# Nanobody design against ferrous iron transport protein A

The target was ferrous iron transport protein A from Thermoproteota: MDLGRLVPLVTMRPGQRGRIVILDVGRGKARRLMEMGLLPGETVDVVSNSIGPVVVRVRGIILALGRNVASRIWVEVM

The starting nanobody, numbered sequentially like the target, was: DVQLQASGGGSVQAGGSLRLSCVASQNLSPDTILGWYRQVPGSQRERVALIGKGSTLYAGSVEGRFTISRDNAKNSIYLQMNNLKPEDSAVYYCRADHDTGYWGQGTQVTVSS

This is the structural model for those sequences.
């Protein structure tokens, strides 16, 4: 029905939601992100995204992500 | 905007192999996620395999049988399909998901029993 486009999390605007598809980072960093709740299949809500860190909500938890990391998290916009 | 053209499809018996190729119309950013997708008539497109700078992802139904690869010097990605099954029959498409909404023509893969 709706195979959405994949975009880097860092490009999403506040209020947008996406489903995590792939963490395009090294094996160790991917594990750490998943331990924080950023797993493939999980929904993220963008809380803020201007100059500093990208702030997201995942399963009710607020996380602040550096922009370089957020540029490697690929989401399907809902 | 990167346009990608898939080729290499064909007819093969179950258990056989095919290698699909996809060439970009312009240089691919190494930071771009590239992917193979497929569609059976009457069904939704599905994500088959993705490749990024340091990661790959496969649909469960093809894991262990299909291998995605990329050659940035040739602006190309490939899909090696081994141990093909009739349910792998579909039109296969390649795409740089964040840069384009256009799917192109695709390449037909037909696997017979």
């Amino acid at each position: 029905m709706d195979l959405g486009r994949l975009v880097p999390l860092v490009t999403m605007r506040p209020g947008q939601r996406g489903r995590i598809v792939i963490l395009d980072v090294g094996r160790g960093k991917a594990r750490r992100l998943m331990e924080m709740g950023l797993l493939p299949g999980e929904t993220v809500d963008v809380v803020s995204n201007s100059i500093g860190p990208v702030v997201v909500r995942v399963r009710g938890i607020i996380l602040a992500l550096g922009r370089n990391v957020a540029s490697r998290i690929w989401v399907e916009v809902m | 905007d990167v346009q990608l053209q898939a080729s290499g499809g064909g007819s093969v018996q179950a258990g056989g192999s095919l290698r699909l190729s996809c060439v970009a119309s312009q240089n691919l950013s190494p930071d771009t996620i590239l992917g193979w997708y497929r569609q059976v008539p009457g069904s939704q497109r599905e994500r088959v395999a993705l490749i990024g700078k340091g990661s790959t992802l496969y649909a469960g139904s093809v894991e262990g049988r299909f291998t995605i690869s990329r050659d940035n010097a040739k602006n190309s990605i490939y899909l090696q399909m081994n141990n093909l099954k009739p349910e792998d029959s579909a039109v296969y498409y390649c795409r740089a998901d964040h840069d384009t909404g256009y799917w192109g023509q695709g390449t037909q893969v037909t696997v017979s029993s």

All structures and effects described here came from computational prediction and may differ from real binding.

## Design 1

The starting nanobody, the first reference, received three mutations: G to S at position 52, G to Y at position 54 and G to R at position 101. In CDR2, G52 had grazed target D24 and G54 had formed a backbone hydrogen bond with it; G101 in CDR3 had no stable contact.

The model rated this design less likely to bind. S52 hydrogen-bonded to D24, Y54 lay against target D24 and V25, and R101 stayed free. However, binder D31 lost its salt bridge to target R72, and binder I33 and R47 lost packing, which may have outweighed the gains.

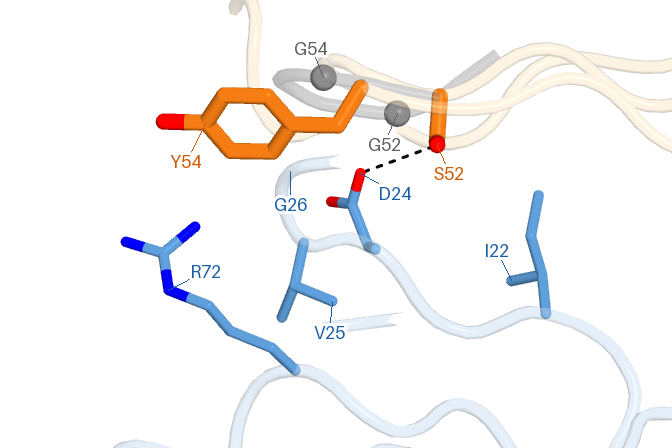
G to Y at position 54 and G to S at position 52 near target D24, V25 and R72, with old side chains gray, new ones orange and target residues blue. Only one of the repeated predictions is pictured each time, with dashes for its possible hydrogen bonds; the discussion ignores those that don't recur across predictions.

## Design 2

The mutations were G to R at position 52, D to E at position 97 and G to Y at position 101. G52 had brushed target D24, D97 had brushed target R5 and L6, and G101 had been free.

Binding was predicted to weaken greatly, and no reliable complex emerged. Arginine may not have fitted in the glycine's space, though any of the three could have been responsible.

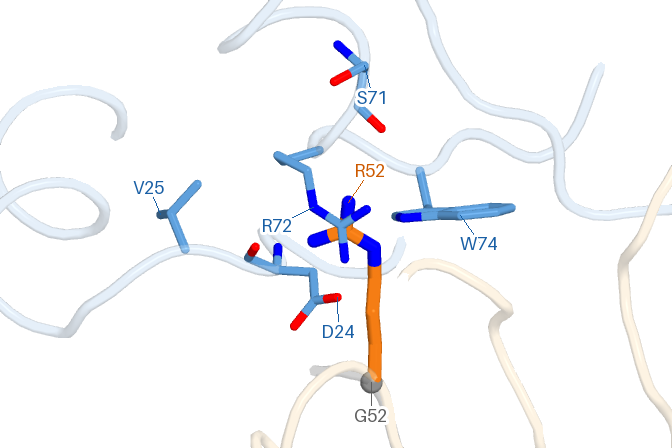
G to R at position 52, overlaid on the reference pose near target D24, R72 and W74.

## Design 3

This design changed I to F at position 33 and G to T at position 54. I33 in CDR1 had rested against target I22, D24 and W74, while G54 had bonded to D24 through its backbone.

It was less likely to bind, by the model. F33 also reached target L6, and T54 added a hydrogen bond to D24. Yet binder K53 now sat near target R72, a possibly repulsive pairing, and binder R47 left target V21.

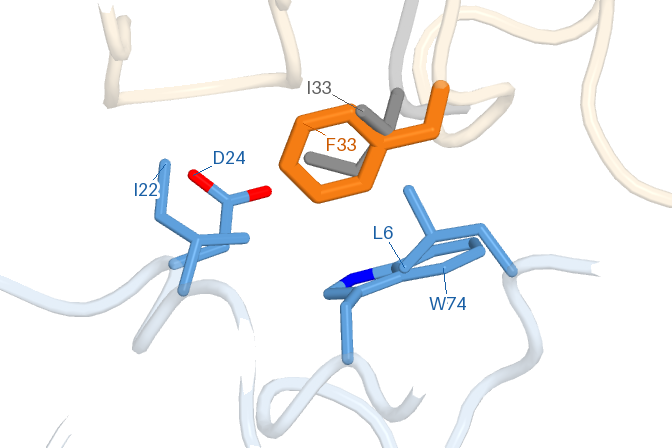
I to F at position 33 among target L6, I22, D24 and W74.

## Design 4

The mutations were G to Y at position 54, S to D at position 55 and G to A at position 101. G54 and S55 had both hydrogen-bonded to target D24, and S55 had also touched target I22. G101 had no steady partner.

Together they were predicted to strengthen binding, and this design became the reference. Y54 spread across target D24, V25, G26 and R72, while A101 remained free. D55 hydrogen-bonded to the backbone of V25 and G26. Exposed loop amides suit a carboxylate, which may have offset the nearby negative charge of D24. Elsewhere, binder K53 met target R72, and binder D97 bonded to the backbone of target L6.

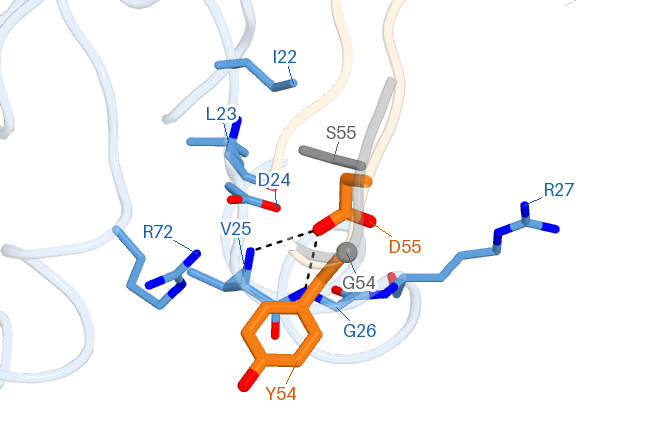
S to D at position 55 and G to Y at position 54 beside target D24, V25, G26 and R72.

## Design 5

Next came I to W at position 33 and R to H at position 95. I33 had contacted target D24 and W74, and R95 in CDR3 had hydrogen-bonded to the backbone of target G4.

The model found binding far less likely. W33 added contact with target I22 and a hydrogen bond to D24, but H95 had no steady partner. The nanobody shifted, rearranging its framework contacts, perhaps because of the bulky tryptophan or the loss of the arginine's reach.

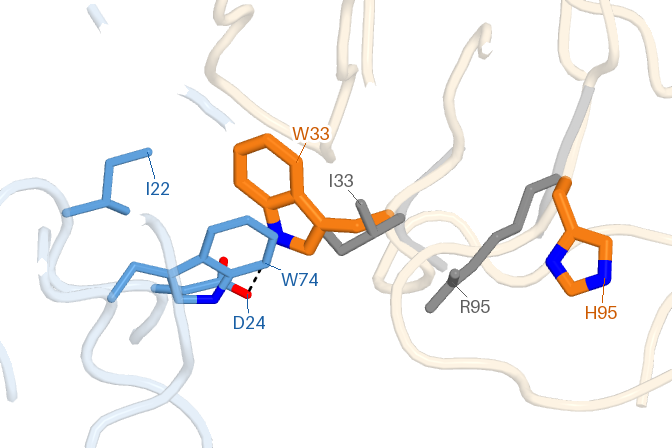
I to W at position 33 and R to H at position 95, with the reference laid onto the new pose near target I22, D24 and W74.

## Design 6

Here the mutations were G to Y at position 52 and D to M at position 97. G52 had skimmed target I22 and D24; D97 had lain against target L6 and bonded to its backbone.

A large weakening of binding was predicted, with no dependable pose. Tyrosine may have crowded CDR2, and methionine could not offer the aspartate's polar side-chain bonding.

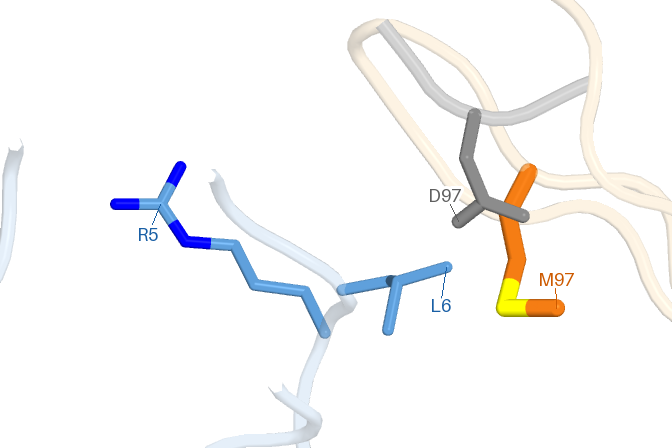
D to M at position 97 near target R5 and L6.

## Design 7

This design combined I to F at position 33 with D to P at position 55. I33 had touched target D24 and W74, and D55 had hydrogen-bonded along target D24, V25 and G26.

By the model, it was much less likely to bind, and its placement was uncertain. Proline lacks both a carboxylate and a backbone NH, so it plausibly disrupted the loop bonds, although F33 may have contributed.

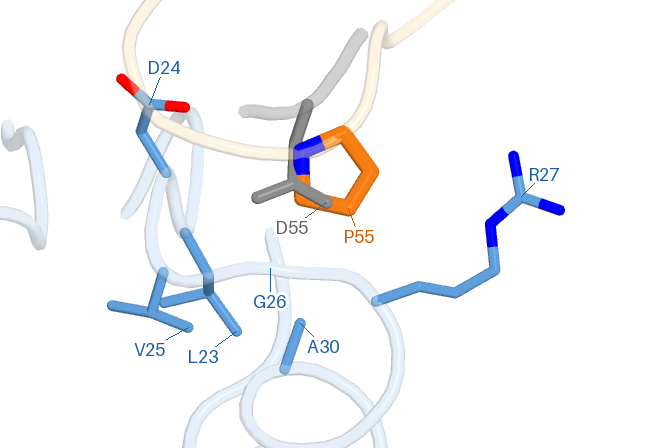
D to P at position 55, overlaid on the reference pose beside target D24, V25 and G26.

## Design 8

The mutations were L to P at position 50 and D to R at position 55. L50 had leaned on target I22, while D55 had bonded to the loop from target D24 to G26.

These were predicted to weaken binding. P50 touched target V21 instead. R55 kept the backbone bond to D24 and reached target I22, V25 and A30, but lacked the bonds to V25 and G26. Those bonds may have mattered more than a charge complementary to D24.

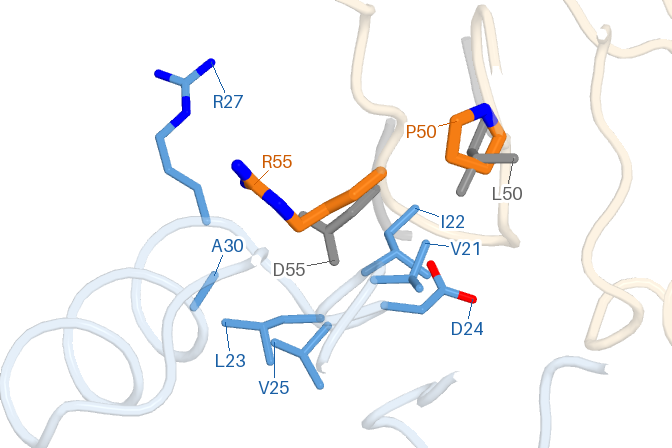
D to R at position 55 and L to P at position 50 near target V21, I22, D24, V25 and A30.

## Design 9

This design changed K to R at position 53 and H to G at position 98. K53 had touched target R72 and formed a backbone bond with target D24. H98 had no lasting contact in the reference.

Binding became more likely, by the model, making this the new reference. R53 kept the D24 bond but not the R72 contact, and G98 made a backbone hydrogen bond with target R5. Glycine's flexibility may have helped CDR3 settle, though neither mutation was tested alone.

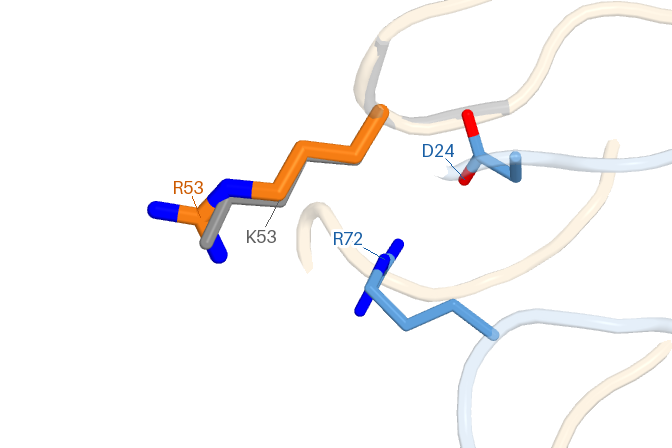
K to R at position 53 near target D24 and R72.

## Design 10

The mutations were R to K at position 53 and Y to R at position 54. Both residues had made backbone bonds to target D24, and Y54 had covered target D24 to G26 and R72.

The prediction was for weaker binding. Both backbone bonds survived, but R54 placed a positive charge near R72, where the neutral ring had rested. Repulsion was a plausible cause.

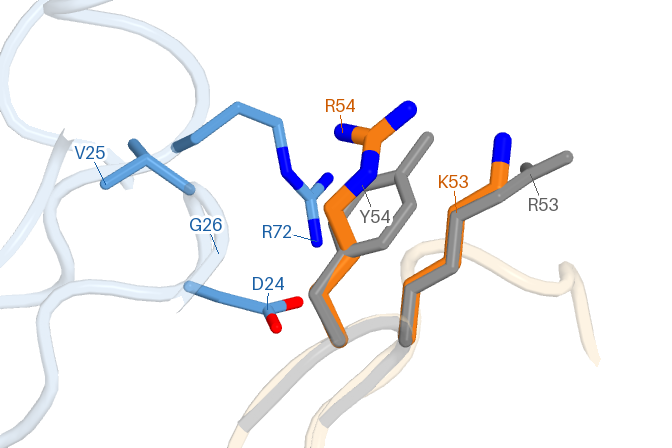
Y to R at position 54 and R to K at position 53 beside target D24, V25, G26 and R72.

## Design 11

Here G to R at position 52 was paired with T to F at position 100. G52 had only grazed target I22 and D24, and T100 had grazed target R5.

The design was far less likely to bind, by the model, which found no convincing complex. As in design 2, crowding at position 52 was a possible explanation.

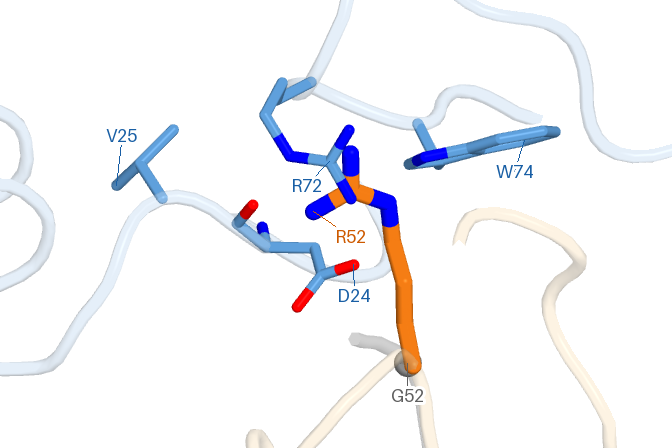
G to R at position 52, overlaid on the reference pose near target D24, V25, R72 and W74.

## Design 12

The mutations were D to E at position 31, G to T at position 98 and A to V at position 101. D31 had formed a salt bridge with target R72. G98 had bonded through its backbone to target R5, which A101 also touched.

Predicted binding was essentially unchanged, and the reference stayed. T98 and V101 preserved the R5 contacts, while E31 only brushed target R72 and W74. The salt bridge therefore seemed dispensable here, perhaps offset by new contacts from binder D55 and L57.

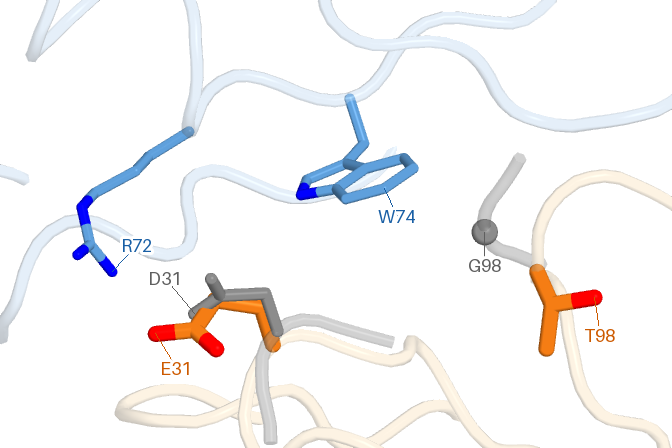
D to E at position 31 and G to T at position 98, with target R72 and W74 drawn.

## Design 13

This design carried D to W at position 31 and G to Y at position 52. D31 had paired with target R72, and G52 had lain just within reach of target I22 and D24.

The pair was predicted to weaken binding sharply and gave no trustworthy pose. Since design 12 had tolerated losing the salt bridge, the added bulk was the likelier cause.

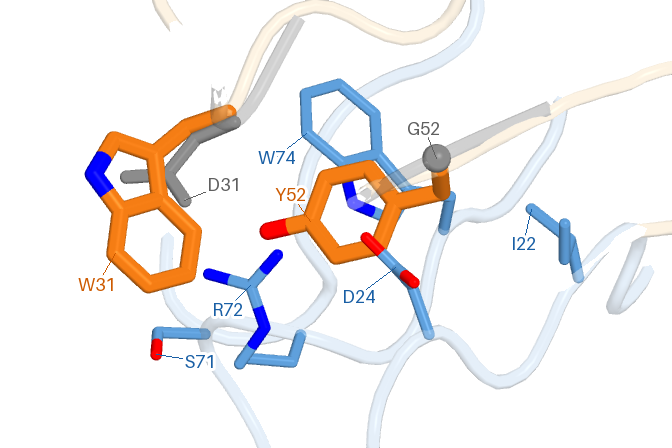
G to Y at position 52 and D to W at position 31, overlaid on the reference pose near target D24, R72 and W74.

## Design 14

The mutations were Y to W at position 54, D to S at position 55 and R to W at position 95. Y54 and D55 had engaged the target loop from D24 to G26, with Y54 also touching R72. R95 had bonded to the backbone of target L3 and G4.

The model judged binding less likely. W54 lost G26 and R72, and S55 bonded to target L23 and D24 but not to V25 or G26. W95 kept the G4 bond and touched target L6 but lost the L3 bond. A looser hold on the loop may explain the decline.

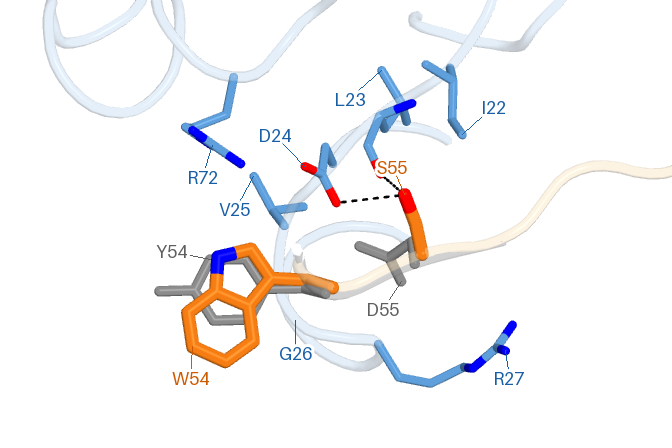
D to S at position 55 and Y to W at position 54 along target L23 to G26 and R72.

## Design 15

Here the mutations were G to P at position 52 and D to S at position 55. G52 had lightly touched target I22 and D24, and D55 had bonded to target D24, V25 and G26.

Predicted binding weakened greatly. P52 pressed against I22 and D24, S55 bonded only to D24, and binder I33, L50 and Y54 each lost packing. The rigid proline may have distorted CDR2, compounding the loss of the aspartate.

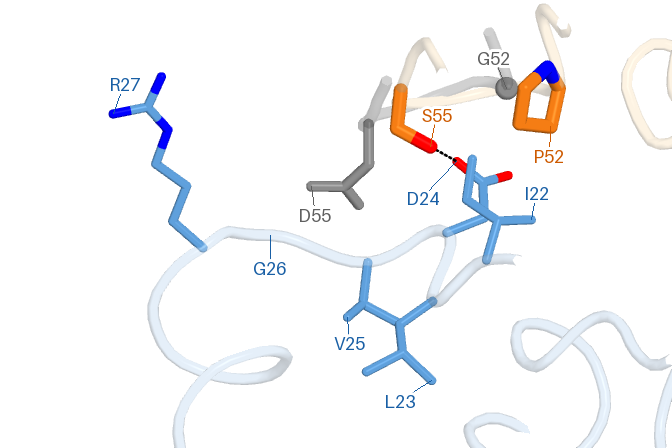
D to S at position 55 and G to P at position 52 near target I22, D24, V25 and G26.

## Design 16

This design changed D to E at position 55 and L to I at position 57. D55 had bonded to the backbone of target V25 and G26, and L57 had rested on target V21.

It was about as likely to bind, by the model, so the reference was retained. E55 bonded to the backbone of target R27 instead, suggesting that a longer carboxylate could also serve. I57 touched V21 and target I22, while binder L50 and Y54 lost some contact.

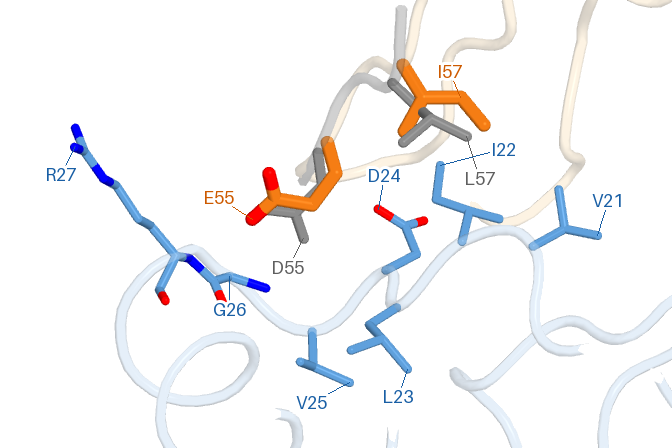
D to E at position 55 and L to I at position 57 near target V21, I22 and V25 to R27.

## Design 17

The mutations were T to D at position 32 and L to T at position 57. T32 in CDR1 had no steady contact, and L57 in CDR2 had lain against target V21.

They were predicted to strengthen binding, and the design became the reference. D32 stayed off the target, while T57 met target I22, as did binder I33. The smaller threonine may have allowed a closer fit, but an indirect effect of D32 could not be excluded.

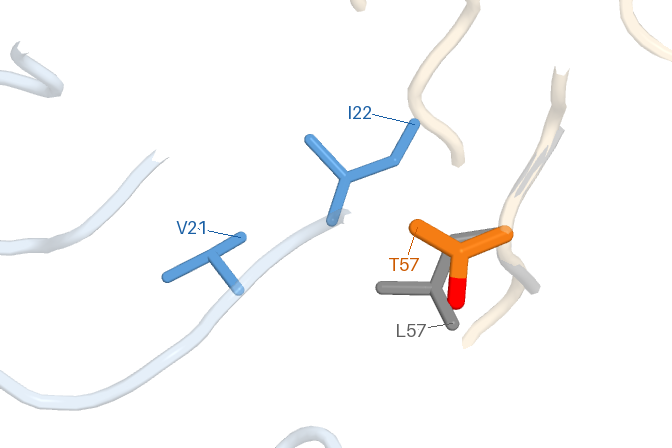
L to T at position 57 beside target V21 and I22.

## Design 18

The mutations were I to V at position 33, G to E at position 52 and T to W at position 57. I33 had contacted target I22, D24 and W74. G52 had skimmed I22 and D24, and T57 had rested on I22.

Binding was much less likely, by the model, and no credible pose was found. Glutamate may have crowded and repelled D24, while valine offered less surface and tryptophan much more bulk.

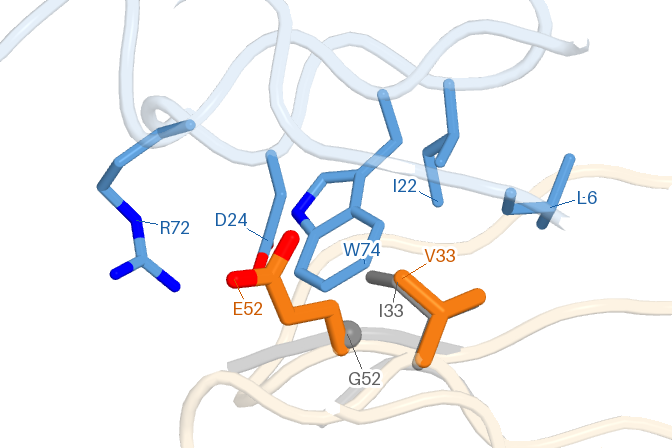
I to V at position 33 and G to E at position 52, overlaid on the reference pose near target I22, D24 and W74.

## What the predictions favored

Design 17 was the best overall, carrying forward the mutations of designs 4, 9 and 17. It had a confidently modelled interface and was predicted to be far more likely to bind than the starting nanobody.

Its sequence was: DVQLQASGGGSVQAGGSLRLSCVASQNLSPDDILGWYRQVPGSQRERVALIGRYDTTYAGSVEGRFTISRDNAKNSIYLQMNNLKPEDSAVYYCRADGDTAYWGQGTQVTVSS

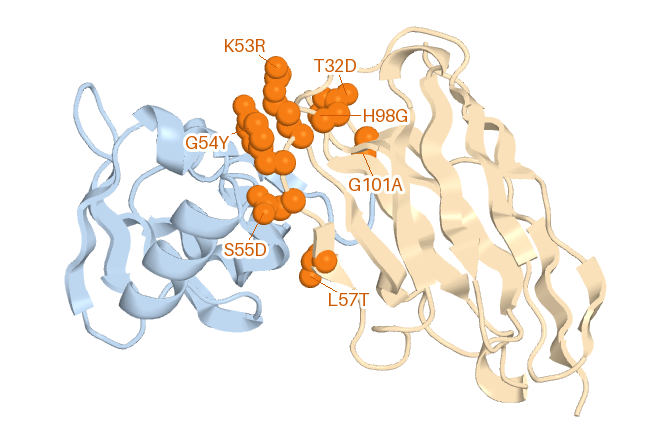
The final complex, with the target pale blue, the binder pale orange and side chains that differ from the start as orange spheres.

The predictions favored a CDR2 whose positions 53 to 55 made backbone bonds to target D24. They favored tyrosine at position 54, lying over the target loop and R72, and a carboxylate at position 55, bonding to the backbone of target V25 to R27. Binder I33 and T57 supplied moderately sized side chains against target I22, with I33 also reaching W74.

Around this core, binder D31 and R47 formed salt bridges with target R72 and E76, respectively. Binder R47, D97 and D99 hydrogen-bonded to the target segment from G4 to L6.

Mutations were always combined, so individual preferences remained inferences. Still, the predictions favored keeping binder G52 and I33, since every design replacing either fared worse. They also argued against a positive charge at position 54, proline in CDR2, and giving up the acidic side chain at position 55.